The target is a pyridoxamine 5'-phosphate oxidase N-terminal domain-containing protein from Clostridia, and the sequence used here may cover only one domain of it. The binding site combines its N-terminal helix, its C-terminal tail and a few nearby strand and loop residues.

Target sequence: MSIILLKKAEDLINKCTAHTRESGLTFDWVMTLTDELGYPSASMISASRADGTNWIAFCTGVSANKPNRIRKDPRACIYLFENKSFTGISLIGKTEIITDLEIKRQMWYDELADHFNGPEDEGLCVLMFKPERYNIFIDYQTIQGEFIK

Starting binder, a helical miniprotein of 94 residues: GAAEREQSRKEMLRLALKLAIRALENAPPSERETAKKKILRYFKEQLEEVAAAGIPEDEGDLPGLKEMISFLEENEGASGDELIKKLQEKLAAV

Structure prediction before any mutation:
Amino acid sequence: MSIILLKKAEDLINKCTAHTRESGLTFDWVMTLTDELGYPSASMISASRADGTNWIAFCTGVSANKPNRIRKDPRACIYLFENKSFTGISLIGKTEIITDLEIKRQMWYDELADHFNGPEDEGLCVLMFKPERYNIFIDYQTIQGEFIK
Amino acid sequence: GAAEREQSRKEMLRLALKLAIRALENAPPSERETAKKKILRYFKEQLEEVAAAGIPEDEGDLPGLKEMISFLEENEGASGDELIKKLQEKLAAV
Repeated sequence: MSIILLKKAEDLINKCTAHTRESGLTFDWVMTLTDELGYPSASMISASRADGTNWIAFCTGVSANKPNRIRKDPRACIYLFENKSFTGISLIGKTEIITDLEIKRQMWYDELADHFNGPEDEGLCVLMFKPERYNIFIDYQTIQGEFIK
Repeated sequence: GAAEREQSRKEMLRLALKLAIRALENAPPSERETAKKKILRYFKEQLEEVAAAGIPEDEGDLPGLKEMISFLEENEGASGDELIKKLQEKLAAV
């Protein structure tokens, strides 16, 4: 059961990124980080690409709050809610800040142009999130665990 | 139909291959033999769980899990690095 539902969650994640979004889905990603006072602080973010539960990439300003917080504490919770299937995917793991140009080019999508001057913009970074644990509500069931280490 | 079962087999096999590759790549070299055992145990436990849920034997998810387990058993002698390569080659072929 768990691996069947995990497969469904991976398929959904892969449909909820800027490069792969399936029309008709209504979804939101939330990133929760440790703030400057040691509290969890949640905020919206959009995923650029994902490889199921292996990694999820986000793009943001290199000097913004999220990268500043990640530099102090890389631990994060990433939450995806998709309304059509009523699915909640909570992933717990660590985030790496990447400024490598080739990776920025791979993660770039057109909507980022509202804020950045292309993938070469020095103000742009990639947040590469790698899940370690999960808590997923899908098909009205809950699965939770750790990915194999 | 047969096409749907084949697609389900492929999707489950791809997931299983990616989980195994991830576990081996994340393991320090000194722990890769232990990681190989954990991976095989994990998939056997998942197969038992799926079977206990009453999913038909010809359901595509079940064949995908069985194929992954068979592949790991056939390659128990491979080193961790050799197994990663074999898993990557199989994933590319699915």

Every structure and binding outcome below is a computer prediction, with nothing measured at the bench.

In the starting complex, the binder's first three helices gather around Met1, Ile3, Ile4 and Lys7 of the target. Helix 1 continues past target Asp51 and Asn54 to Phe147 and Ile148 in the tail. Each variant makes one replacement in the parent sequence, meaning the best design up to that point.

## Variant 1: Asp58Tyr

Binder Asp58 sits in the loop between helices 2 and 3 and has no lasting contact with the target. Under Asp58Tyr, predicted binding is better, and the replacement is carried forward.

The new ring lies against target Met1 and Ile4, while binder Gln46 gains hydrogen bonds to target Ser2 and the backbone of Met1. The likely benefit is that tyrosine can cover hydrophobic side chains to which a short, charged aspartate offers little.

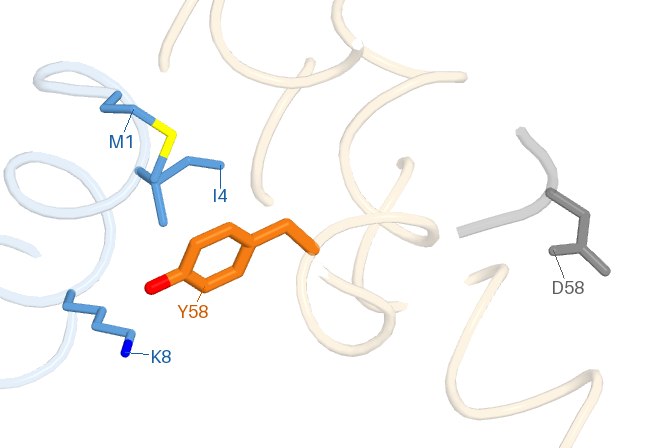
Asp58Tyr beside target Met1, Ile4 and Lys8, with the old binder laid onto the new pose, the old side chain in gray, the new one in orange and target residues in blue. Each close-up shows one of several predicted models, with close polar atoms joined by dashes; the discussion ignores those that don't recur across predictions.

## Variant 2: Gln46Ser

Gln46, on binder helix 2, hydrogen bonds to the backbone of target Met1, Ser2 and Ile3 and to the Ser2 side chain, and it also leans on Ile3. When you put Gln46Ser into the binder, predicted affinity falls sharply, so the parent sequence stays.

No reliable pose emerges, which leaves no new contacts to inspect. The first turn of a helix has exposed backbone groups that welcome a polar partner, and serine may be too short to supply a grip that this parent depends on.

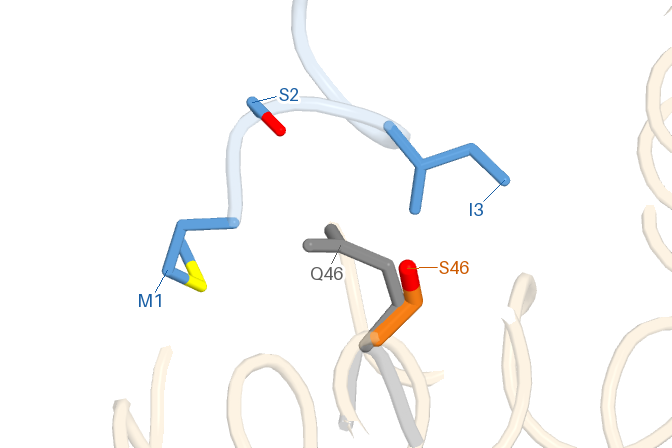
Gln46Ser near target Met1, Ser2 and Ile3, with the variant laid onto the parent's pose.

## Variant 3: Ala35Ile

Ala35, early in binder helix 2, only grazes the target's last residue, Lys149. If Ala35Ile is applied, binding is predicted to go up, and Ile35 joins Tyr58 in the parent sequence.

Isoleucine rests against target Lys149, and binder Lys38 gains a hydrogen bond to that residue's backbone, although binder Gln46 loses its bond to the target's Ser2 side chain. Lysine has a long hydrocarbon stem, so a larger nonpolar neighbor plausibly helps hold the tail in place.

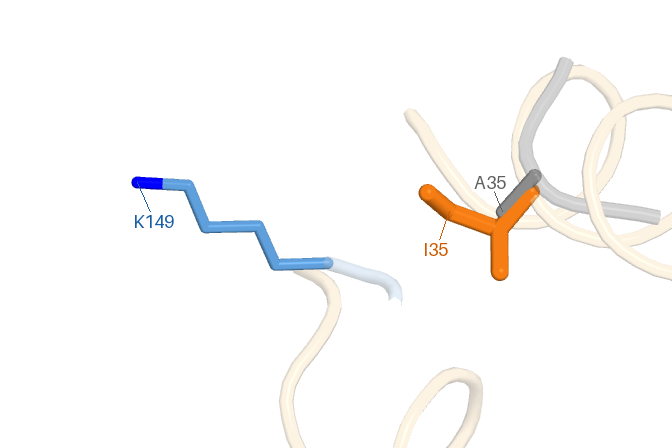
Ala35Ile beside target Lys149.

## Variant 4: Gln46Ser with Ile35 present

In this parent, binder Gln46 still touches target Ile3 and hydrogen bonds to the backbone from Met1 through Ile3. In silico, the Gln46Ser variant's affinity is about on par with the parent's, and glutamine is retained.

Serine keeps the Ile3 contact but makes none of the hydrogen bonds. Ala35Ile is the only difference from variant 2, so a better hold on the target's tail may make those bonds less critical. The cost of a replacement can depend heavily on the sequence around it.

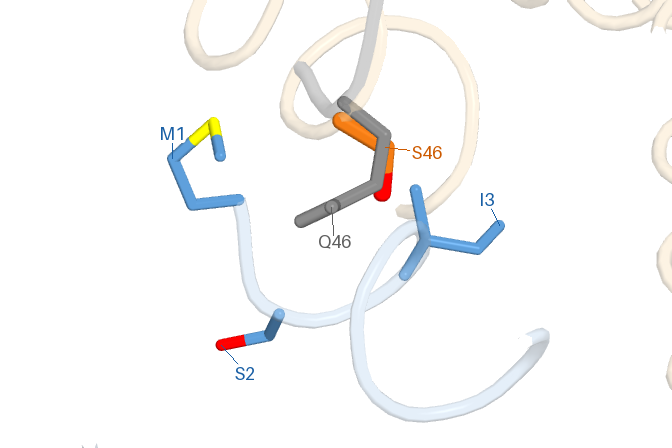
Gln46Ser beside target Met1, Ser2 and Ile3.

## Variant 5: Leu19Val

Leu19, on binder helix 1, nestles against target Leu6 and Phe147, bridging the N-terminal helix and the tail. Leu19Val makes predicted binding much weaker and is dropped.

Valine touches target Ile148 instead. Elsewhere, binder Met12 loses target Ile4, binder Phe43 loses target Ile3, and binder Lys38 gives up its hydrogen bond to the tail. Valine is shorter and branches next to the backbone, so it probably cannot fill leucine's space, and the interface shifts as a result.

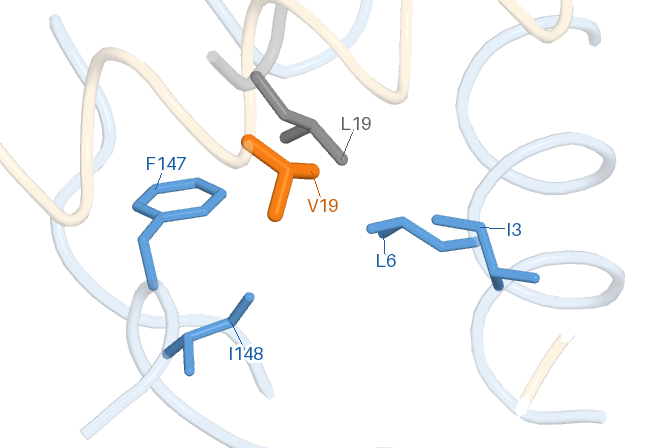
Leu19Val with target Ile3, Leu6, Phe147 and Ile148.

## Variant 6: Met12Gln

Met12, also on binder helix 1, lies among target Ile3, Ile4 and Lys7. Under Met12Gln, modelled binding is far worse, so methionine stays.

Glutamine keeps only the Lys7 contact. Binder Glu11 also loses its salt bridge to that lysine, while binder Leu15 picks up target Leu6. Since glutamine and methionine are similar in length, the likely problem is a polar amide placed beside the greasy isoleucines.

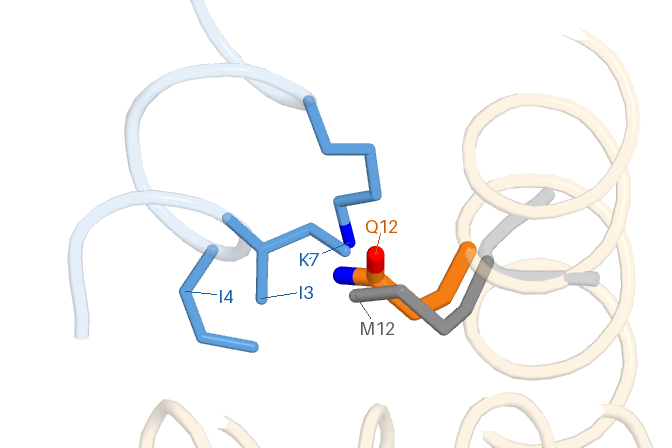
Met12Gln beside target Ile3, Ile4 and Lys7.

## Variant 7: Gln46Leu

Here leucine replaces binder Gln46, which touches target Ile3 and hydrogen bonds to the N-terminal backbone. When you put Gln46Leu into the binder, computed affinity falls steeply, and the parent sequence is unchanged.

Leucine still meets Ile3, but its side chain cannot hydrogen bond. Binder Phe43 and Leu65 both lose target Ile3, though binder Ile55 gains Met1. Missing hydrogen bonds are unlikely to be the whole story, because serine does without them in this same parent. Nonpolar bulk may cover backbone groups that need a partner and disturb the fit around Ile3.

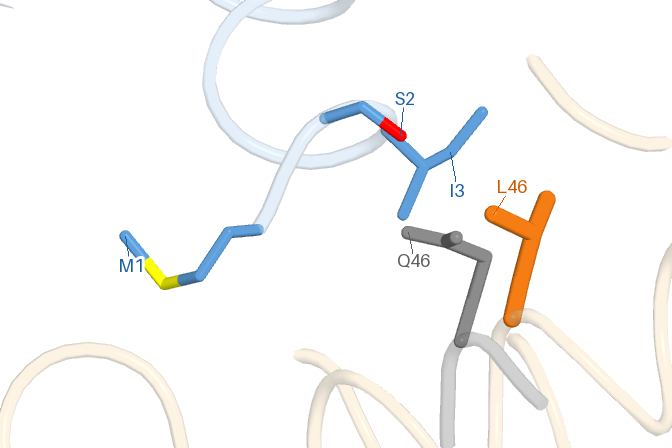
Gln46Leu beside target Met1, Ser2 and Ile3.

## Variant 8: Ser30Glu

Ser30 lies near the start of binder helix 2 and does not consistently touch the target. If Ser30Glu is applied, binding is expected to stay roughly flat, and the replacement is not kept.

Glutamate finds no steady partner on the target either, so the added charge is presumably too distant to matter.

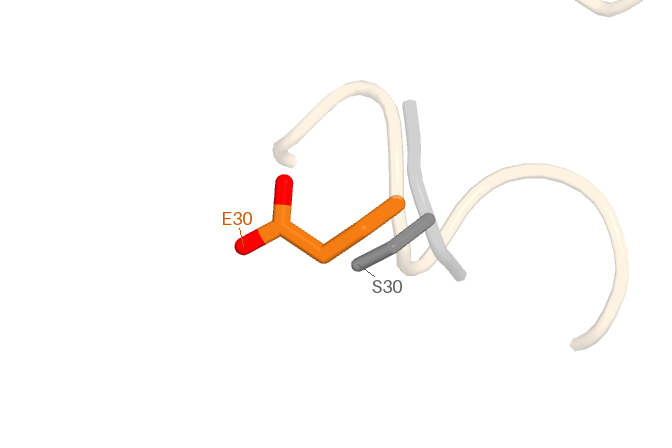
Ser30Glu, with no target residue close enough to draw.

## Variant 9: Pro63Thr

Pro63, in binder helix 3, has no persistent contact with the target. In silico, the Pro63Thr variant's affinity improves over the parent's, and Thr63 is carried forward alongside Ile35 and Tyr58.

Threonine also stays off the target, and a salt bridge between binder Glu57 and target Lys8 disappears, so the contacts do not explain the gain. One possibility is that removing proline lets helix 3, which carries the interface residues Asp61 and Leu65, settle more favorably.

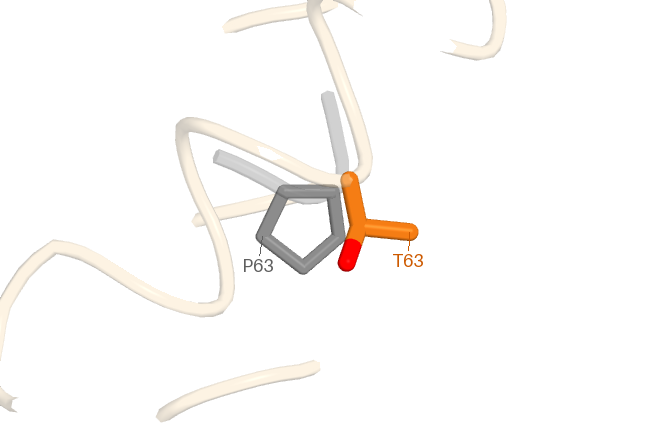
Pro63Thr, with no target residue near enough to show.

## Variant 10: Gln46Ser with Thr63 present

In the updated parent, binder Gln46 rests on target Ile3 and hydrogen bonds only to that residue's backbone. Gln46Ser makes no real difference to predicted binding, so glutamine remains.

Serine keeps the contact and loses the bond, while binder Lys38 now touches target Ile148 and binder Tyr42 reaches target Ile3. As in variant 4, a small polar residue seems acceptable here when Ile35 is present.

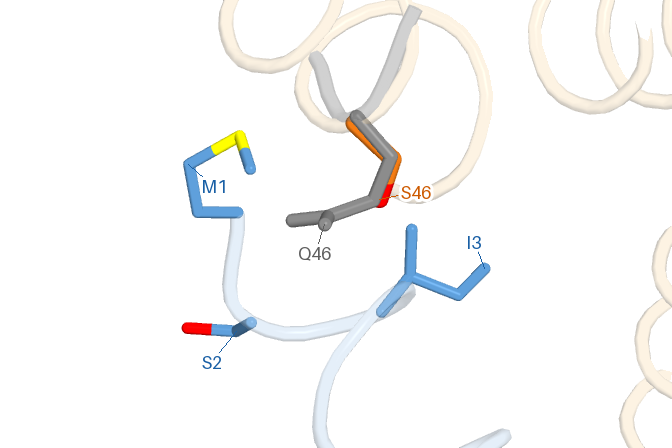
Gln46Ser with target Met1, Ser2 and Ile3.

## Variant 11: Lys85Ala

Lys85 is on binder helix 4 and has no steady partner on the target. Under Lys85Ala, predicted binding is essentially unaffected, and the parent sequence keeps its lysine.

Alanine makes no lasting contact either, which fits with helix 4 lying outside the interface.

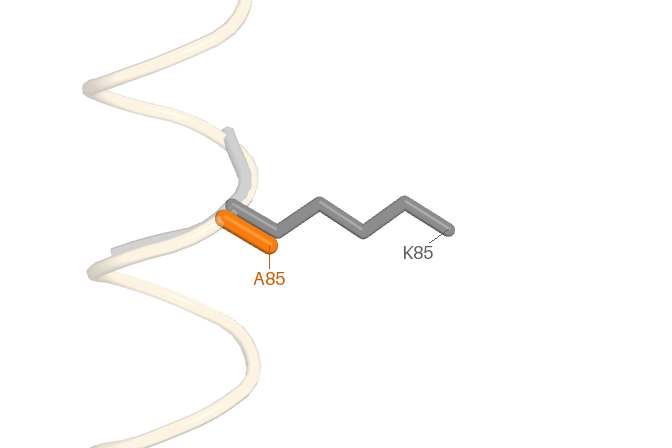
Lys85Ala, with no target residue within drawing range.

## Variant 12: Leu19Phe

Binder Leu19 contacts target Phe147 in the current parent. When you put Leu19Phe into the binder, predicted affinity falls, and leucine is retained.

The ring touches both Phe147 and Ile148. Binder Ile35 and Lys38 also meet target Ile148, but Lys38 loses its hydrogen bond to the target's Lys149 backbone. The larger side chain may push the tail into a less favorable position despite the added contacts. Together with Leu19Val, this suggests that shape matters here as well as hydrophobicity.

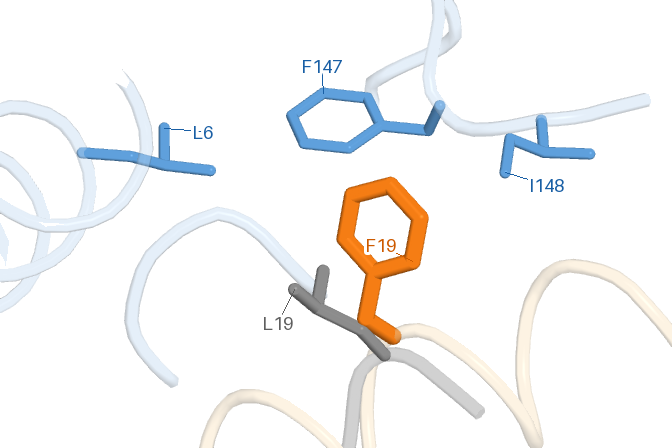
Leu19Phe beside target Leu6, Phe147 and Ile148.

## Variant 13: Met12Trp

Binder Met12 now lies against target Ile3 and Lys7. If Met12Trp is applied, binding is predicted to go down a long way, so the replacement is discarded.

Tryptophan touches target Ile3, Ile4 and Lys7, but the salt bridge from binder Asp61 to Lys7 is lost. The rigid indole probably crowds the lysine. Both replacements tried at position 12 cost a salt bridge to Lys7, which suggests that slim, flexible methionine covers the hydrophobic patch while leaving the charges free to pair.

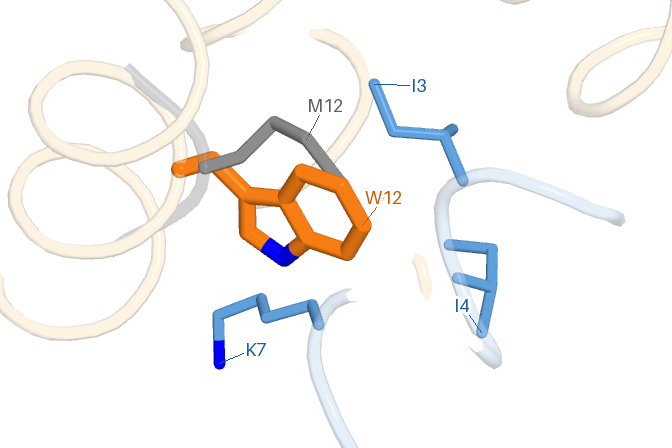
Met12Trp beside target Ile3, Ile4 and Lys7.

## Variant 14: Ile35Val

Binder Ile35 rests against target Lys149, and valine trims it by one carbon. In silico, the Ile35Val variant's affinity is roughly level with the parent's, so isoleucine stays.

Valine only brushes Lys149, much as alanine does in the earlier designs. Close contact with that lysine may therefore be only part of the benefit of Ala35Ile, and a branched nonpolar side chain seems to be enough.

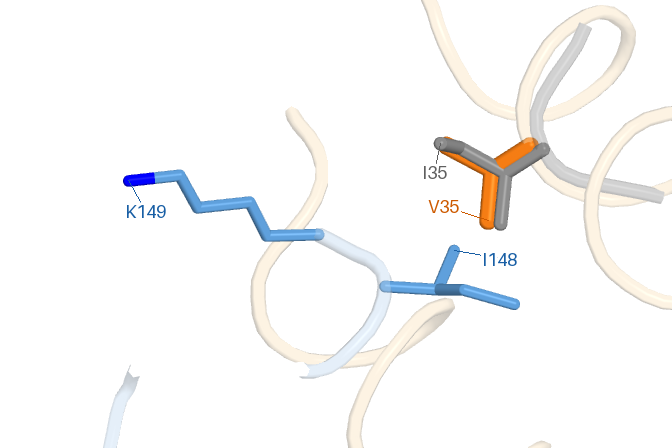
Ile35Val beside target Ile148 and Lys149.

## Variant 15: Asp61Trp

Asp61, on binder helix 3, touches target Ile4 and forms a salt bridge with target Lys7. Asp61Trp makes computed binding far weaker and is not adopted.

Tryptophan lies against both residues but has no charge to offer the lysine. The lost salt bridge is a likely cause, although this replacement cannot separate the effect of charge from that of added bulk.

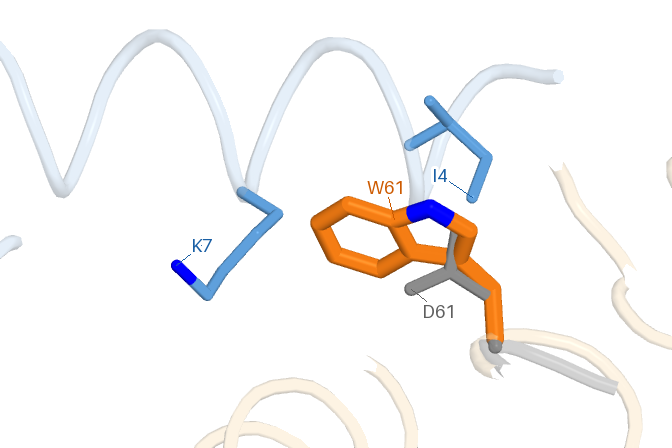
Asp61Trp beside target Ile4 and Lys7.

## Variant 16: Gln46Ile

Isoleucine takes the place of binder Gln46, which contacts target Ile3 and hydrogen bonds to its backbone. Under Gln46Ile, predicted binding is far worse, and the parent sequence stands.

The variant cannot be placed on the target with confidence, so its contacts are unknown. The outcome echoes Gln46Leu and supports the inference that bulky nonpolar side chains suit the start of the target's helix poorly.

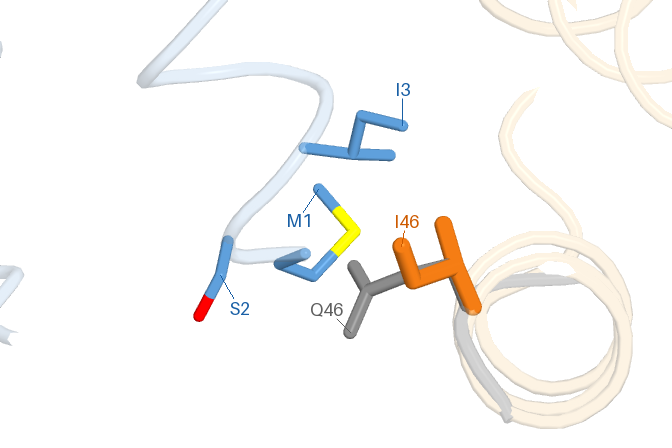
Gln46Ile near target Met1, Ser2 and Ile3, with the variant superimposed on the parent's pose.

## Variant 17: Ile55Lys

Ile55 sits in the binder loop after helix 2, without a stable contact to the target. When you put Ile55Lys into the binder, predicted affinity holds about steady, and the replacement is not kept.

Lysine does not engage the target either, which probably explains why such a large change in chemistry matters so little.

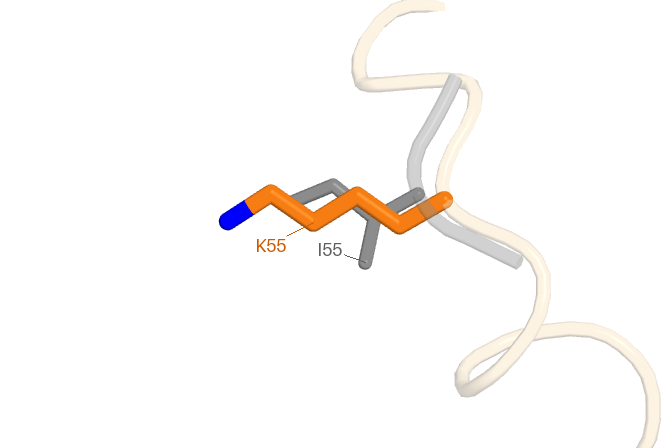
Ile55Lys, with no target residue close enough to appear.

## The best design and what the target wants

The best design overall is variant 9, which combines Ala35Ile, Asp58Tyr and Pro63Thr. Its predicted binding is far better than that of the starting design, and its interface is modelled with confidence.

Final sequence: GAAEREQSRKEMLRLALKLAIRALENAPPSERETIKKKILRYFKEQLEEVAAAGIPEYEGDLTGLKEMISFLEENEGASGDELIKKLQEKLAAV

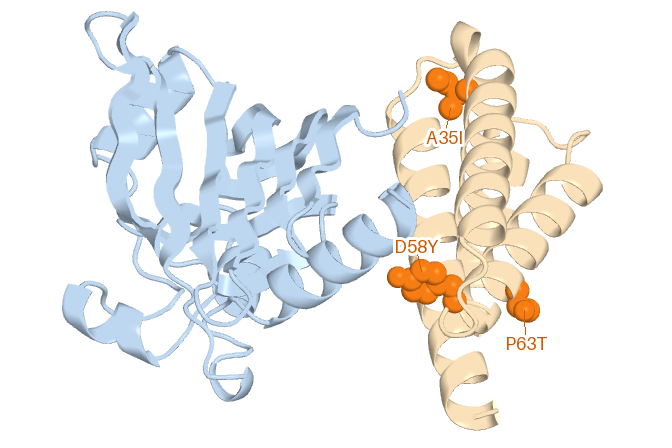
The whole final complex, with the target in pale blue, the binder in pale orange and the side chains from Ala35Ile, Asp58Tyr and Pro63Thr as orange spheres.

The predictions favor a binder that holds both ends of the target chain. At the N-terminal helix, they favor well-fitted hydrophobic cover: binder Met12, Leu15, Phe43 and Leu65 surround target Ile3, binder Val50 meets target Ile4, and a tyrosine at binder position 58 covers target Met1 and Ile4. Acidic side chains at binder positions 11 and 61 pair with target Lys7. Binder position 46 does best with a polar residue, with glutamine the dependable choice and serine tolerated only in the parents carrying Ile35.

At the tail, the predictions favor leucine at binder position 19 against target Phe147, and isoleucine or valine at position 35 near target Lys149, whose backbone bonds to binder Lys38. Binder Ala23, Ile39 and Tyr42 enclose target Ile148, binder Lys18 pairs with target Glu10 and Asp51, and binder Arg22 hydrogen bonds to target Thr53 and Asn54, though no variant tests these residues. Away from the target, threonine is favored over proline at binder position 63, while the replacements tried at 30, 55 and 85 matter little.

The changes to avoid in the binder, going by these predictions, are a polar or oversized residue at 12, a shorter or aromatic one at 19, a bulky nonpolar one at 46, and a large ring in place of the acid at 61.